Tuning a minibinder against a bacterial response regulator

The target is a DNA-binding response regulator from Gemmatimonadota, and the binder is a helical protein of 75 residues.

Target sequence: MKRILIVEDNVDLASGLKRNLEVEGHKAVVAGTAADAIETCMREAPDLLVLDLGLPDRDGYYVLEQLRSRGCNAPVLILSARGLEADKVKGFRLGADDYVTKPFGVVELMARIGAHLRRAGADDASANGGALGDDALQQRFGLTDRQVEVARLLAQGLSNAEIAETLGLSTYTARNHTEAVLLKLGASTRARVGAILRGQA

Starting binder: MSELERRKEKYYRMFRRKFGLPDFTFEELLRAIERAKRLLGPRDADSMSDLELKHFLAFALGNYLQRAERRARRQ

Predicted starting complex, target first:
Amino acid sequence: MKRILIVEDNVDLASGLKRNLEVEGHKAVVAGTAADAIETCMREAPDLLVLDLGLPDRDGYYVLEQLRSRGCNAPVLILSARGLEADKVKGFRLGADDYVTKPFGVVELMARIGAHLRRAGADDASANGGALGDDALQQRFGLTDRQVEVARLLAQGLSNAEIAETLGLSTYTARNHTEAVLLKLGASTRARVGAILRGQA
Amino acid sequence: MSELERRKEKYYRMFRRKFGLPDFTFEELLRAIERAKRLLGPRDADSMSDLELKHFLAFALGNYLQRAERRARRQ
């Protein structure tokens, strides 16, 4: 069970997302304003935020800036009607981990949330170990640039479908990359990939 | 009964049991579906996978419960 903060002033949207997260076995809390979002994040310490930019008191970019400046490193997925490339670039520059435009697919959104929750957990584990850098992985195992990306996501526990979604690939292409990565790493199972990348083979 | 209606009824029963919703009828779920389409965009329900249908119906349920709660407080 993970805690998700939904920052959204549209009550119908927030309630629909809340129920979906609960169906997935998570706890969800809703903040309808920027001020509420900042206060709730500091109080509840959520594992992920779903952040709308169009809030009634302050722009959602303000929320993101405030949370990052206060040391909140929880993944932030922006969910916004603003779809211009400049809007997305600004979100990522300010520290967002993903950007989804409205209207959206609920299955896609739930999958992206799940992937970011898994990535955050794997990053915490990696911070406690000596992980090999990308150049070392390429030199030691002969991985291409794309295969290093796939290997990192495998170490986070992502499925082929989740890797495909993360990298903008078909599931078929992601599976082929996964097979190639396992072969090059000498990994008998996906579960061994994380240990190999940490140099514990 | 159509296969789609059977699939919707399956999730309706699951949600009622999981969330303890004695006042929530299948007909009320169907009406909530139409409201949810405005937020999620039009969908061809016949082409939805089972996973897609589950999440779409859960979304509609959330909308229904929020509106029902608001109506109860106004009385």
């Amino acid at each position: 069970m993970k805690r998700i903060l939904i920052v959204e002033d549209n009550v119908d949207l927030a309630s629909g997302l809340k129920r979906n997260l609960e169906v997935e076995g998570h706890k969800a809390v809703v903040a309808g304003t920027a001020a509420d979002a900042i206060e709730t994040c500091m109080r509840e310490a959520p594992d992920l935020l779903v952040l709308d930019l169009g809030l009634p008191d302050r722009d959602g970019y303000y929320v993101l800036e405030q949370l990052r400046s206060r040391g909140c490193n929880a993944p932030v997925l922006i969910l916004s009607a603003r779809g211009l490339e400049a809007d997305k670039v600004k979100g990522f520059r300010l520290g967002a981990d993903d950007y989804v435009t409205k209207p959206f697919g609920v299955v896609e959104l739930m999958a992206r949330i799940g992937a970011h929750l898994r990535r955050a957990g794997a990053d915490d584990a990696s911070a406690n170990g000596g992980a090999l850098g990308d150049d070392a992985l390429q030199q030691r195992f002969g991985l291409t640039d794309r295969q290093v990306e796939v290997a990192r996501l495998l170490a986070q526990g992502l499925s082929n479908a989740e890797i495909a979604e993360t990298l903008g690939l078909s599931t078929y292409t992601a599976r082929n990359h996964t097979e190639a990565v396992l072969l090059k790493l000498g990994a008998s199972t996906r579960a061994r990939v994380g240990a190999i990348l940490r140099g514990q083979a | 009964m159509s296969e789609l209606e059977r699939r919707k009824e399956k999730y309706y029963r699951m949600f009622r049991r999981k969330f303890g919703l004695p006042d929530f009828t299948f007909e009320e779920l169907l009406r909530a579906i139409e409201r949810a389409k405005r937020l999620l965009g039009p969908r061809d329900a016949d082409s939805m996978s089972d996973l897609e249908l589950k999440h779409f119906l859960a979304f509609a349920l959330g909308n229904y419960l929020q509106r029902a709660e608001r109506r109860a407080r106004r009385q």

All structures and outcomes here are computed predictions, and real binding may differ.

The binder's third helix supplies most of the interface. Its Phe59 lies against target Leu13, Gly16 and Leu17, while its His55 reaches from target Asn20 and Glu24 across to Val106, Val107 and Met110. Farther along, binder Asn63 and Arg67 meet target Asp12, and the first two helices add contacts on either side. Each step substitutes binder residues in the parent, the best design so far, which is replaced only by a variant that improves on it.

1. Phe59Ile, Leu61Gln and Gly62Asp alter residues that touch the target's Leu13, Gly16 and Leu17, its Arg19, and its Ser15, respectively. With these substitutions, predicted binding comes out far weaker than the parent's. The variant has no reliable placement on the target. Lost nonpolar surface could be responsible, as could crowding where glycine allowed a close approach.

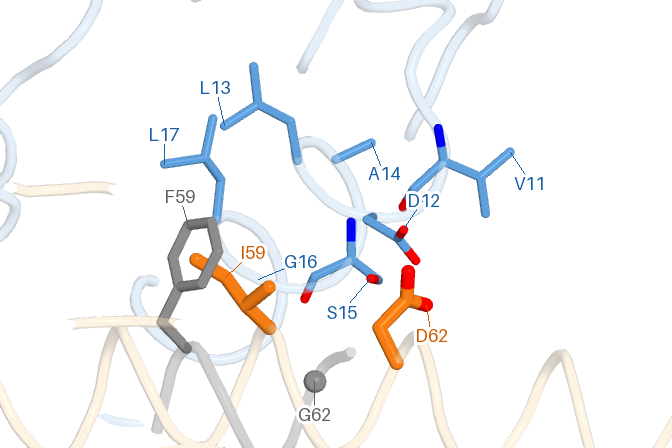
Phe59Ile and Gly62Asp, overlaid on the parent's pose near target Val11 through Leu17, with old side chains gray, new ones orange and target residues blue. The close-ups each come from a single predicted structure, whose polar contacts are dashed; some don't hold up in repeat predictions, and the text doesn't count them.

2. Glu9Arg and Glu28Asp change residues with no consistent target contact. The pair likely makes a tighter binder, and this variant becomes the parent. Neither new residue engages the target, though binder His55 now also rests against target Asn20. Any benefit is presumably indirect.

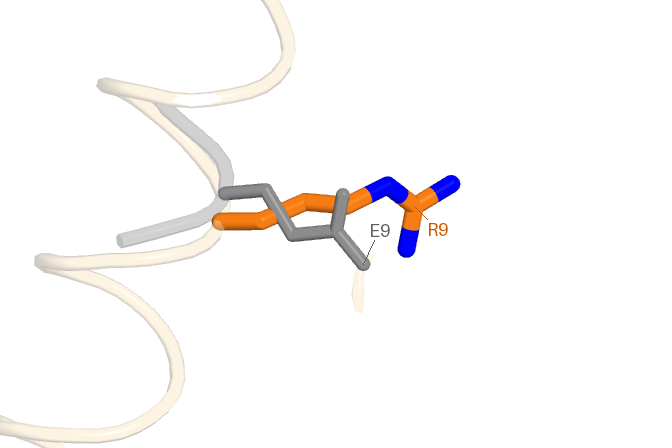
Glu9Arg, with no target residue near enough to draw.

3. Phe19 leans on target Arg19 and Val23, and Leu40 on target Phe104 and Val106. As for Phe19Tyr with Leu40Ile, the binder ends up binding worse in the prediction. Tyr19 only grazes its partners, Ile40 keeps just Phe104, and binder His55 and Leu61 lose contacts too. Looser packing on both flanks is a plausible cause.

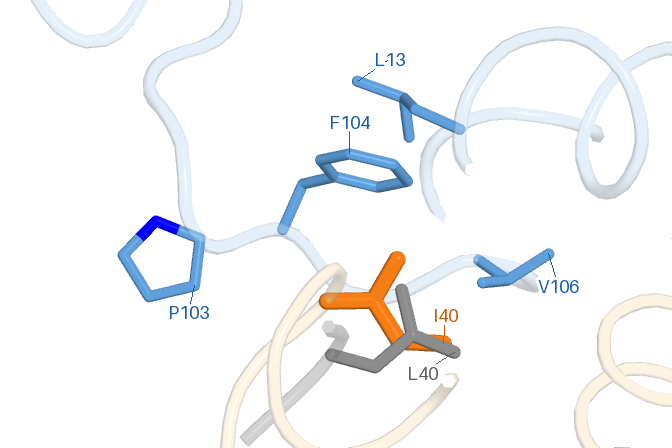
Leu40Ile beside target Leu13, Phe104 and Val106.

4. Phe19Tyr is now paired with Leu39Lys, where leucine rests against target Asp12. One would expect this variant to bind much more weakly than the parent. Tyr19 again makes only glancing contact, and Lys39 touches Asp12 without forming a salt bridge. The lysine may bring a charge into the interface with nothing to compensate.

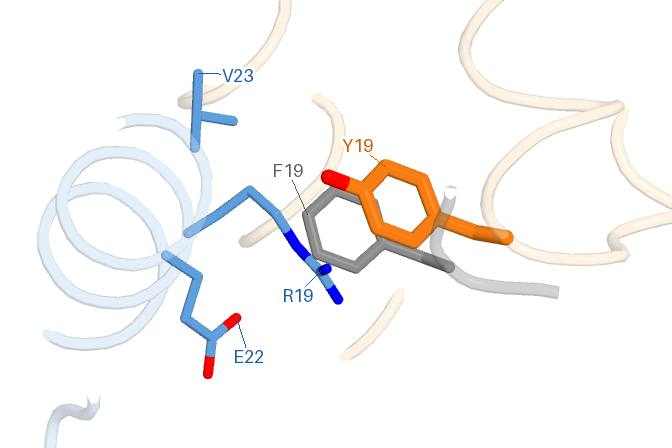
Phe19Tyr beside target Arg19, Glu22 and Val23.

5. Ala58Gly removes a methyl group lying against target Asn20, and Asn63Asp replaces an amide that hydrogen-bonds to target Ser15 and the backbone of Asp12. After both, predicted affinity is far lower, and the binding geometry is uncertain. Aspartate cannot donate hydrogen bonds as asparagine does and may repel Asp12, while glycine tends to destabilize helices.

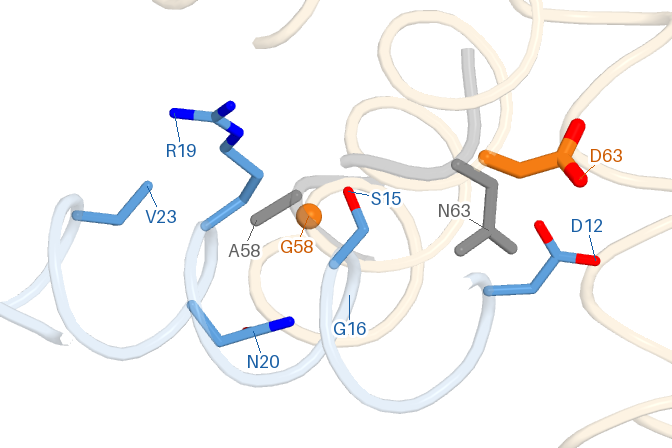
Asn63Asp and Ala58Gly near target Asp12, Ser15, Gly16 and Asn20.

6. Phe19Val shortens the residue on target Arg19 and Val23, while Asn63Trp enlarges the one at Asp12 and Ser15. Modelled binding trails the parent's by a wide margin, with no convincing pose. Valine may fall short of its partners, and tryptophan is probably too bulky for a close polar contact.

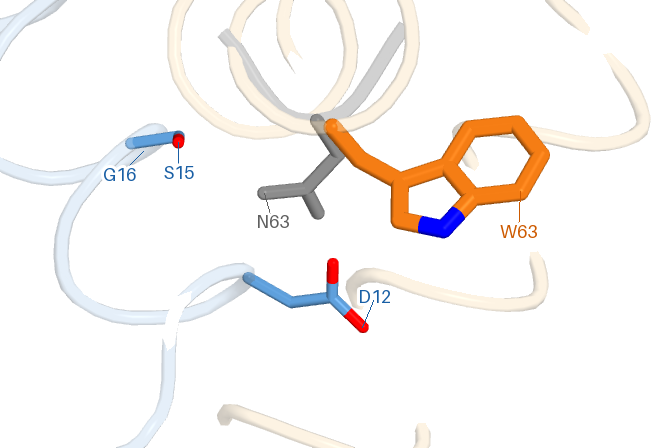
Asn63Trp beside target Asp12, Ser15 and Gly16.

7. Phe19Leu, Ala58Gly and Leu65Ile change residues that touch the target's Arg19 and Val23, its Asn20, and, faintly, its Arg19. With all three, predicted binding comes out far weaker. No dependable pose emerges. Thinner packing along this target helix could explain it, but the individual effects cannot be separated.

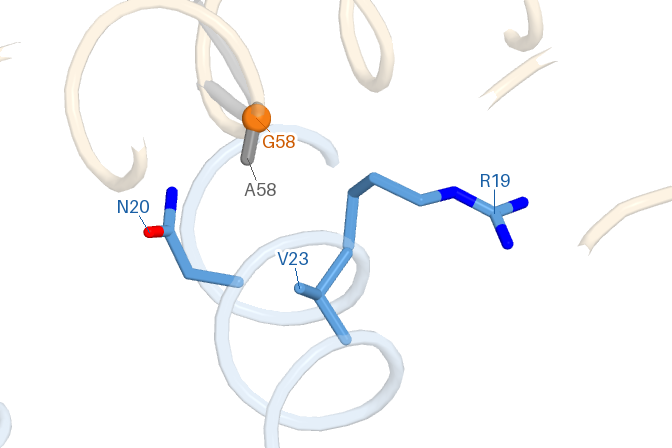
Ala58Gly near target Arg19, Asn20 and Val23.

8. Lys18Asn alters a residue that brushes target Glu22 and Val23, and Arg67Tyr replaces one that forms a salt bridge with target Asp12. Together they likely make a much looser binder. Neither replacement holds a target contact. Each removes a positive charge near an acidic target residue, which suggests that charge pairing matters here.

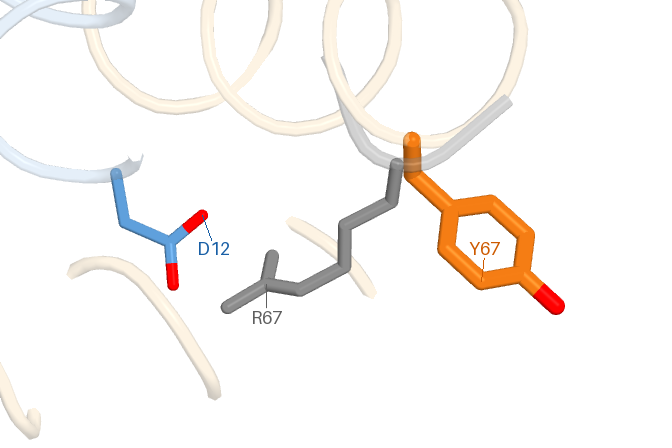
Arg67Tyr and target Asp12.

9. Glu52 sits against target Val107, and Phe59 covers target Leu13, Gly16 and Leu17. As for Glu52Met with Phe59Thr, the binder is predicted to end up binding far worse. Its position on the target is unresolved. Small, polar threonine probably cannot cover the surface that the ring did, though Met52 may also contribute.

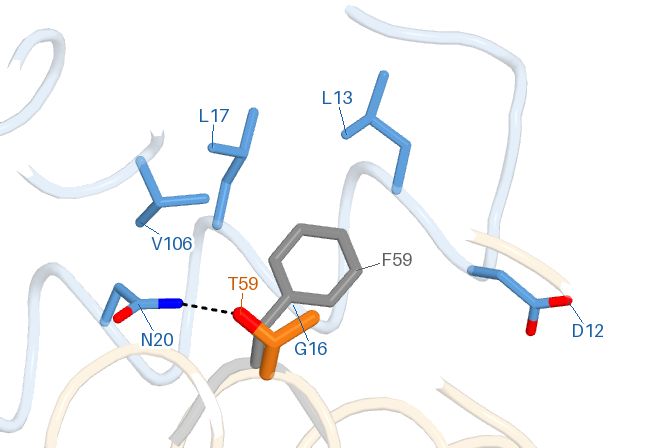
Phe59Thr near target Leu13, Gly16, Leu17 and Asn20.

10. Lys54Thr changes a residue that skims target Val23, and Phe59Tyr adds a hydroxyl to the ring over Leu13, Gly16 and Leu17. One would expect this variant to bind far more weakly. It has no trustworthy pose. A hydroxyl may be hard to bury here, and threonine is a poorer helix former than lysine.

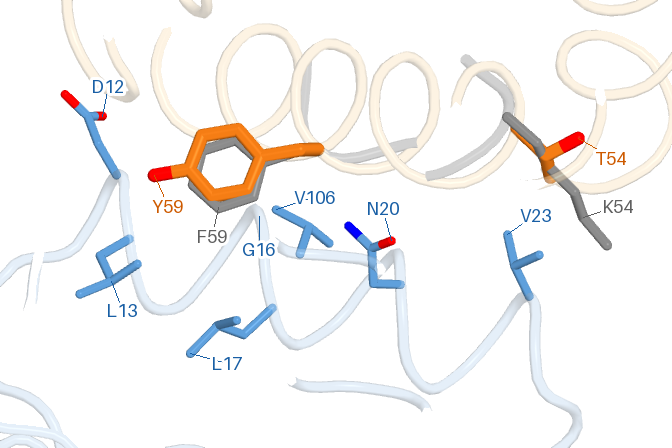
Phe59Tyr and Lys54Thr near target Leu13, Gly16, Leu17 and Val23.

11. Gln66Asn shortens a residue on target Val11 and Ser15, and Arg70Ala trims one that just reaches Val11. After these substitutions, computed affinity is lower. Asn66 keeps both contacts and adds a hydrogen bond to target Asp12, while Ala70 loses touch. The contacts offer no clear explanation for the decline.

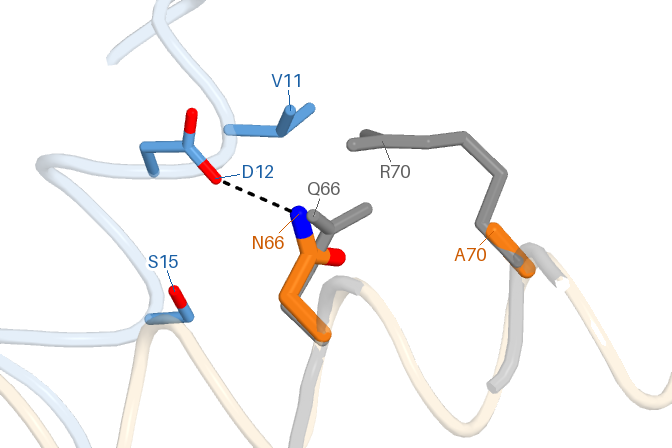
Gln66Asn and Arg70Ala near target Val11, Asp12 and Ser15.

12. Leu39Lys and Glu52Arg place positive charges at positions touching target Asp12 and Val107, respectively. Predicted binding falls far behind the parent's. Both keep those contacts and gain salt bridges, Lys39 to Asp12 and Arg52 to target Glu108, but binder Arg67 loses its own bridge to Asp12. Lys39 may simply compete with Arg67, and new ion pairs need not repay the cost of shedding water.

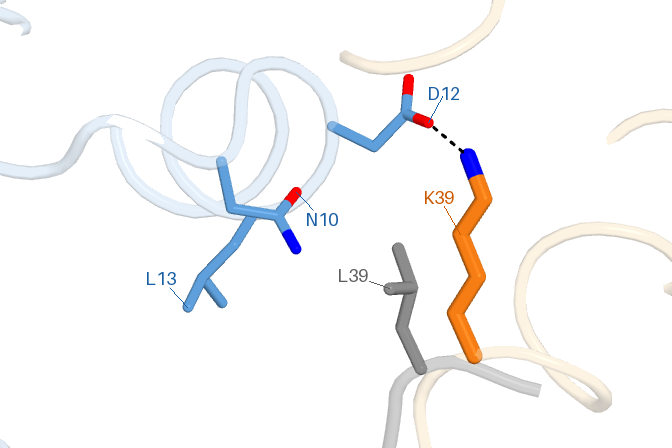
Leu39Lys beside target Asn10, Asp12 and Leu13.

13. Leu39Ile reshapes the residue on target Asp12. His55Arg replaces one that hydrogen-bonds to target Asn20 and Glu24 and lies against Val106, Val107 and Met110. With the pair, predicted binding comes out stronger, and both are carried forward. Ile39 adds contact with target Leu13. Arg55 keeps the packing and the backbone hydrogen bond to Asn20, trading the side-chain hydrogen bonds for a salt bridge to Glu24. A long, charged side chain seems suited to a greasy patch with an acidic rim, though either substitution could drive the gain.

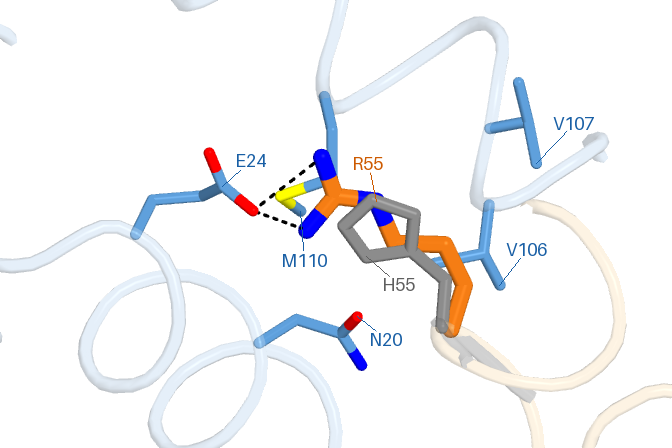
His55Arg among target Asn20, Glu24, Val106, Val107 and Met110.

14. Glu52Phe changes the residue on target Val107, and Asn63His the one hydrogen-bonded to Asp12 and Ser15. They likely make a far looser binder. Phe52 still meets Val107 and His63 touches Asp12, but the hydrogen bonds from position 63 vanish, and binder Leu61 and Gln66 each lose a contact. Asparagine's particular geometry may be hard to imitate.

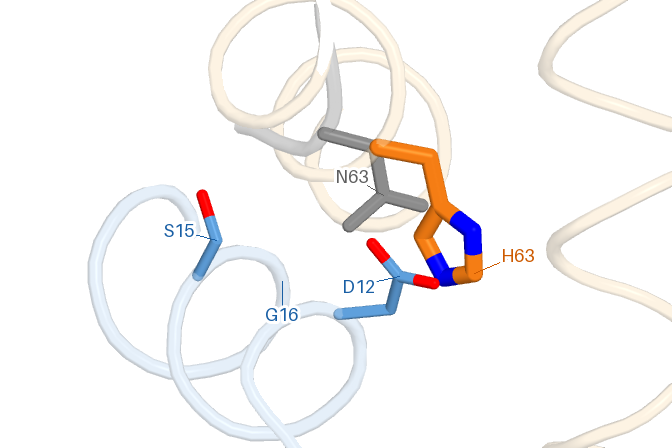
Asn63His beside target Asp12, Ser15 and Gly16.

15. Asp46Ser and Ser49Asp fall in a loop and Phe56Val in the third helix, all at positions without consistent target contact. As for this trio, the binder ends up binding better in the model and becomes the parent. Val56 only brushes target Val106. Elsewhere, binder Lys54 gains a salt bridge to Glu24 and Phe59 reaches Asp12, while Leu40 leaves Val106. The helix may be seated a little differently.

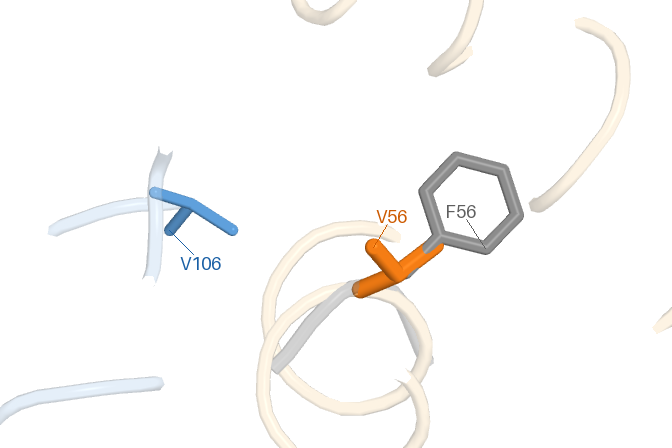
Phe56Val and target Val106.

16. Ile39Glu and Leu40Phe replace residues lying on the target's Asp12 and Leu13, and on its Phe104. One would expect this variant to bind much more weakly than the parent. Glu39 swaps its packing for a hydrogen bond to target Asn10, and Phe40 hardly meets Phe104 or Val106. Together with the lysine variants, this suggests that position 39 prefers a nonpolar side chain to either charge.

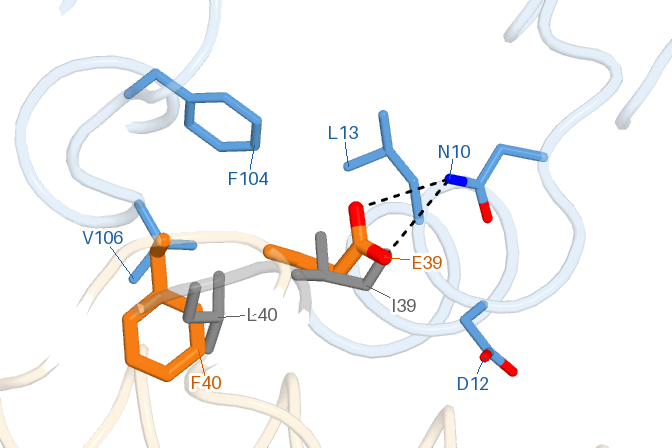
Ile39Glu and Leu40Phe near target Asn10, Asp12, Leu13, Phe104 and Val106.

17. Phe19Tyr changes the ring now touching target Arg19, Glu22 and Val23, while Arg55Gln and Arg67Phe replace the partners of target Glu24 and Asp12. After all three, predicted affinity is lower. Gln55 hydrogen-bonds to Asn20 and Glu24 but loses Val107 and Met110, Tyr19 makes scant contact, and Phe67 holds none. Both arginine salt bridges disappear, as does that of binder Lys54, so lost charge pairing and packing probably share the blame.

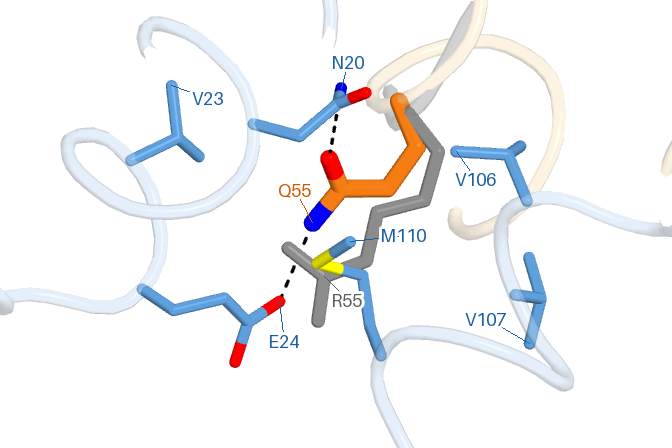
Arg55Gln among target Asn20, Glu24, Val106, Val107 and Met110.

18. Arg55Thr shortens the residue spanning target Asn20, Glu24, Val106, Val107 and Met110, and Ala58Gly trims its neighbor on Asn20. Modelled binding trails the parent's. Thr55 keeps the backbone hydrogen bond and both valines but loses Glu24 and Met110, while Gly58 only skims the surface. Threonine seems too short to bridge the site.

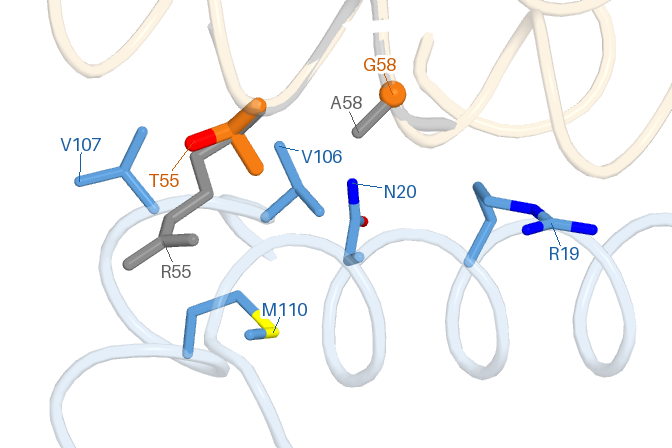
Arg55Thr and Ala58Gly near target Asn20, Val106, Val107 and Met110, with the parent overlaid on the variant's pose.

The best design is the one from step 15, carrying Glu9Arg, Glu28Asp, Leu39Ile, Asp46Ser, Ser49Asp, His55Arg and Phe56Val. It is predicted to bind far better than the start, with a confidently modelled interface.

Final binder: MSELERRKRKYYRMFRRKFGLPDFTFEDLLRAIERAKRILGPRDASSMDDLELKRVLAFALGNYLQRAERRARRQ

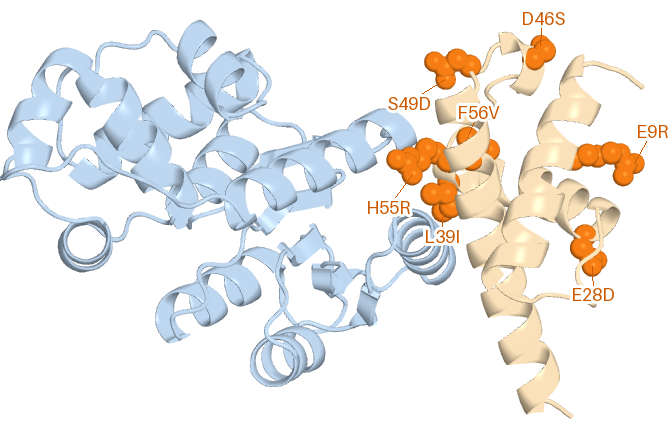
The final complex, with the target pale blue, the binder pale orange and side chains that differ from the start as orange spheres.

Because substitutions always came in groups, the preference at each position is an inference. The predictions favor a nonpolar center, with binder Phe59 over target Leu13, Gly16 and Leu17, and compact Ala58 and Gly62 nearby. On the flanks, they favor Phe19 against target Arg19 and Val23, aliphatic Ile39 by Asp12 and Leu13, and Leu40 on Phe104.

The polar contacts look just as specific. The predictions favor a long, positive side chain at binder position 55, reaching target Glu24 while covering Val106, Val107 and Met110, with Lys54 sharing that acid. At target Asp12 and Ser15, they favor the amide of binder Asn63, with Arg67 pairing with the aspartate. They weigh against a charge at position 39, glycine at 58, an aromatic at 67, and replacing Phe19, Phe59 or Asn63, even with close chemical relatives.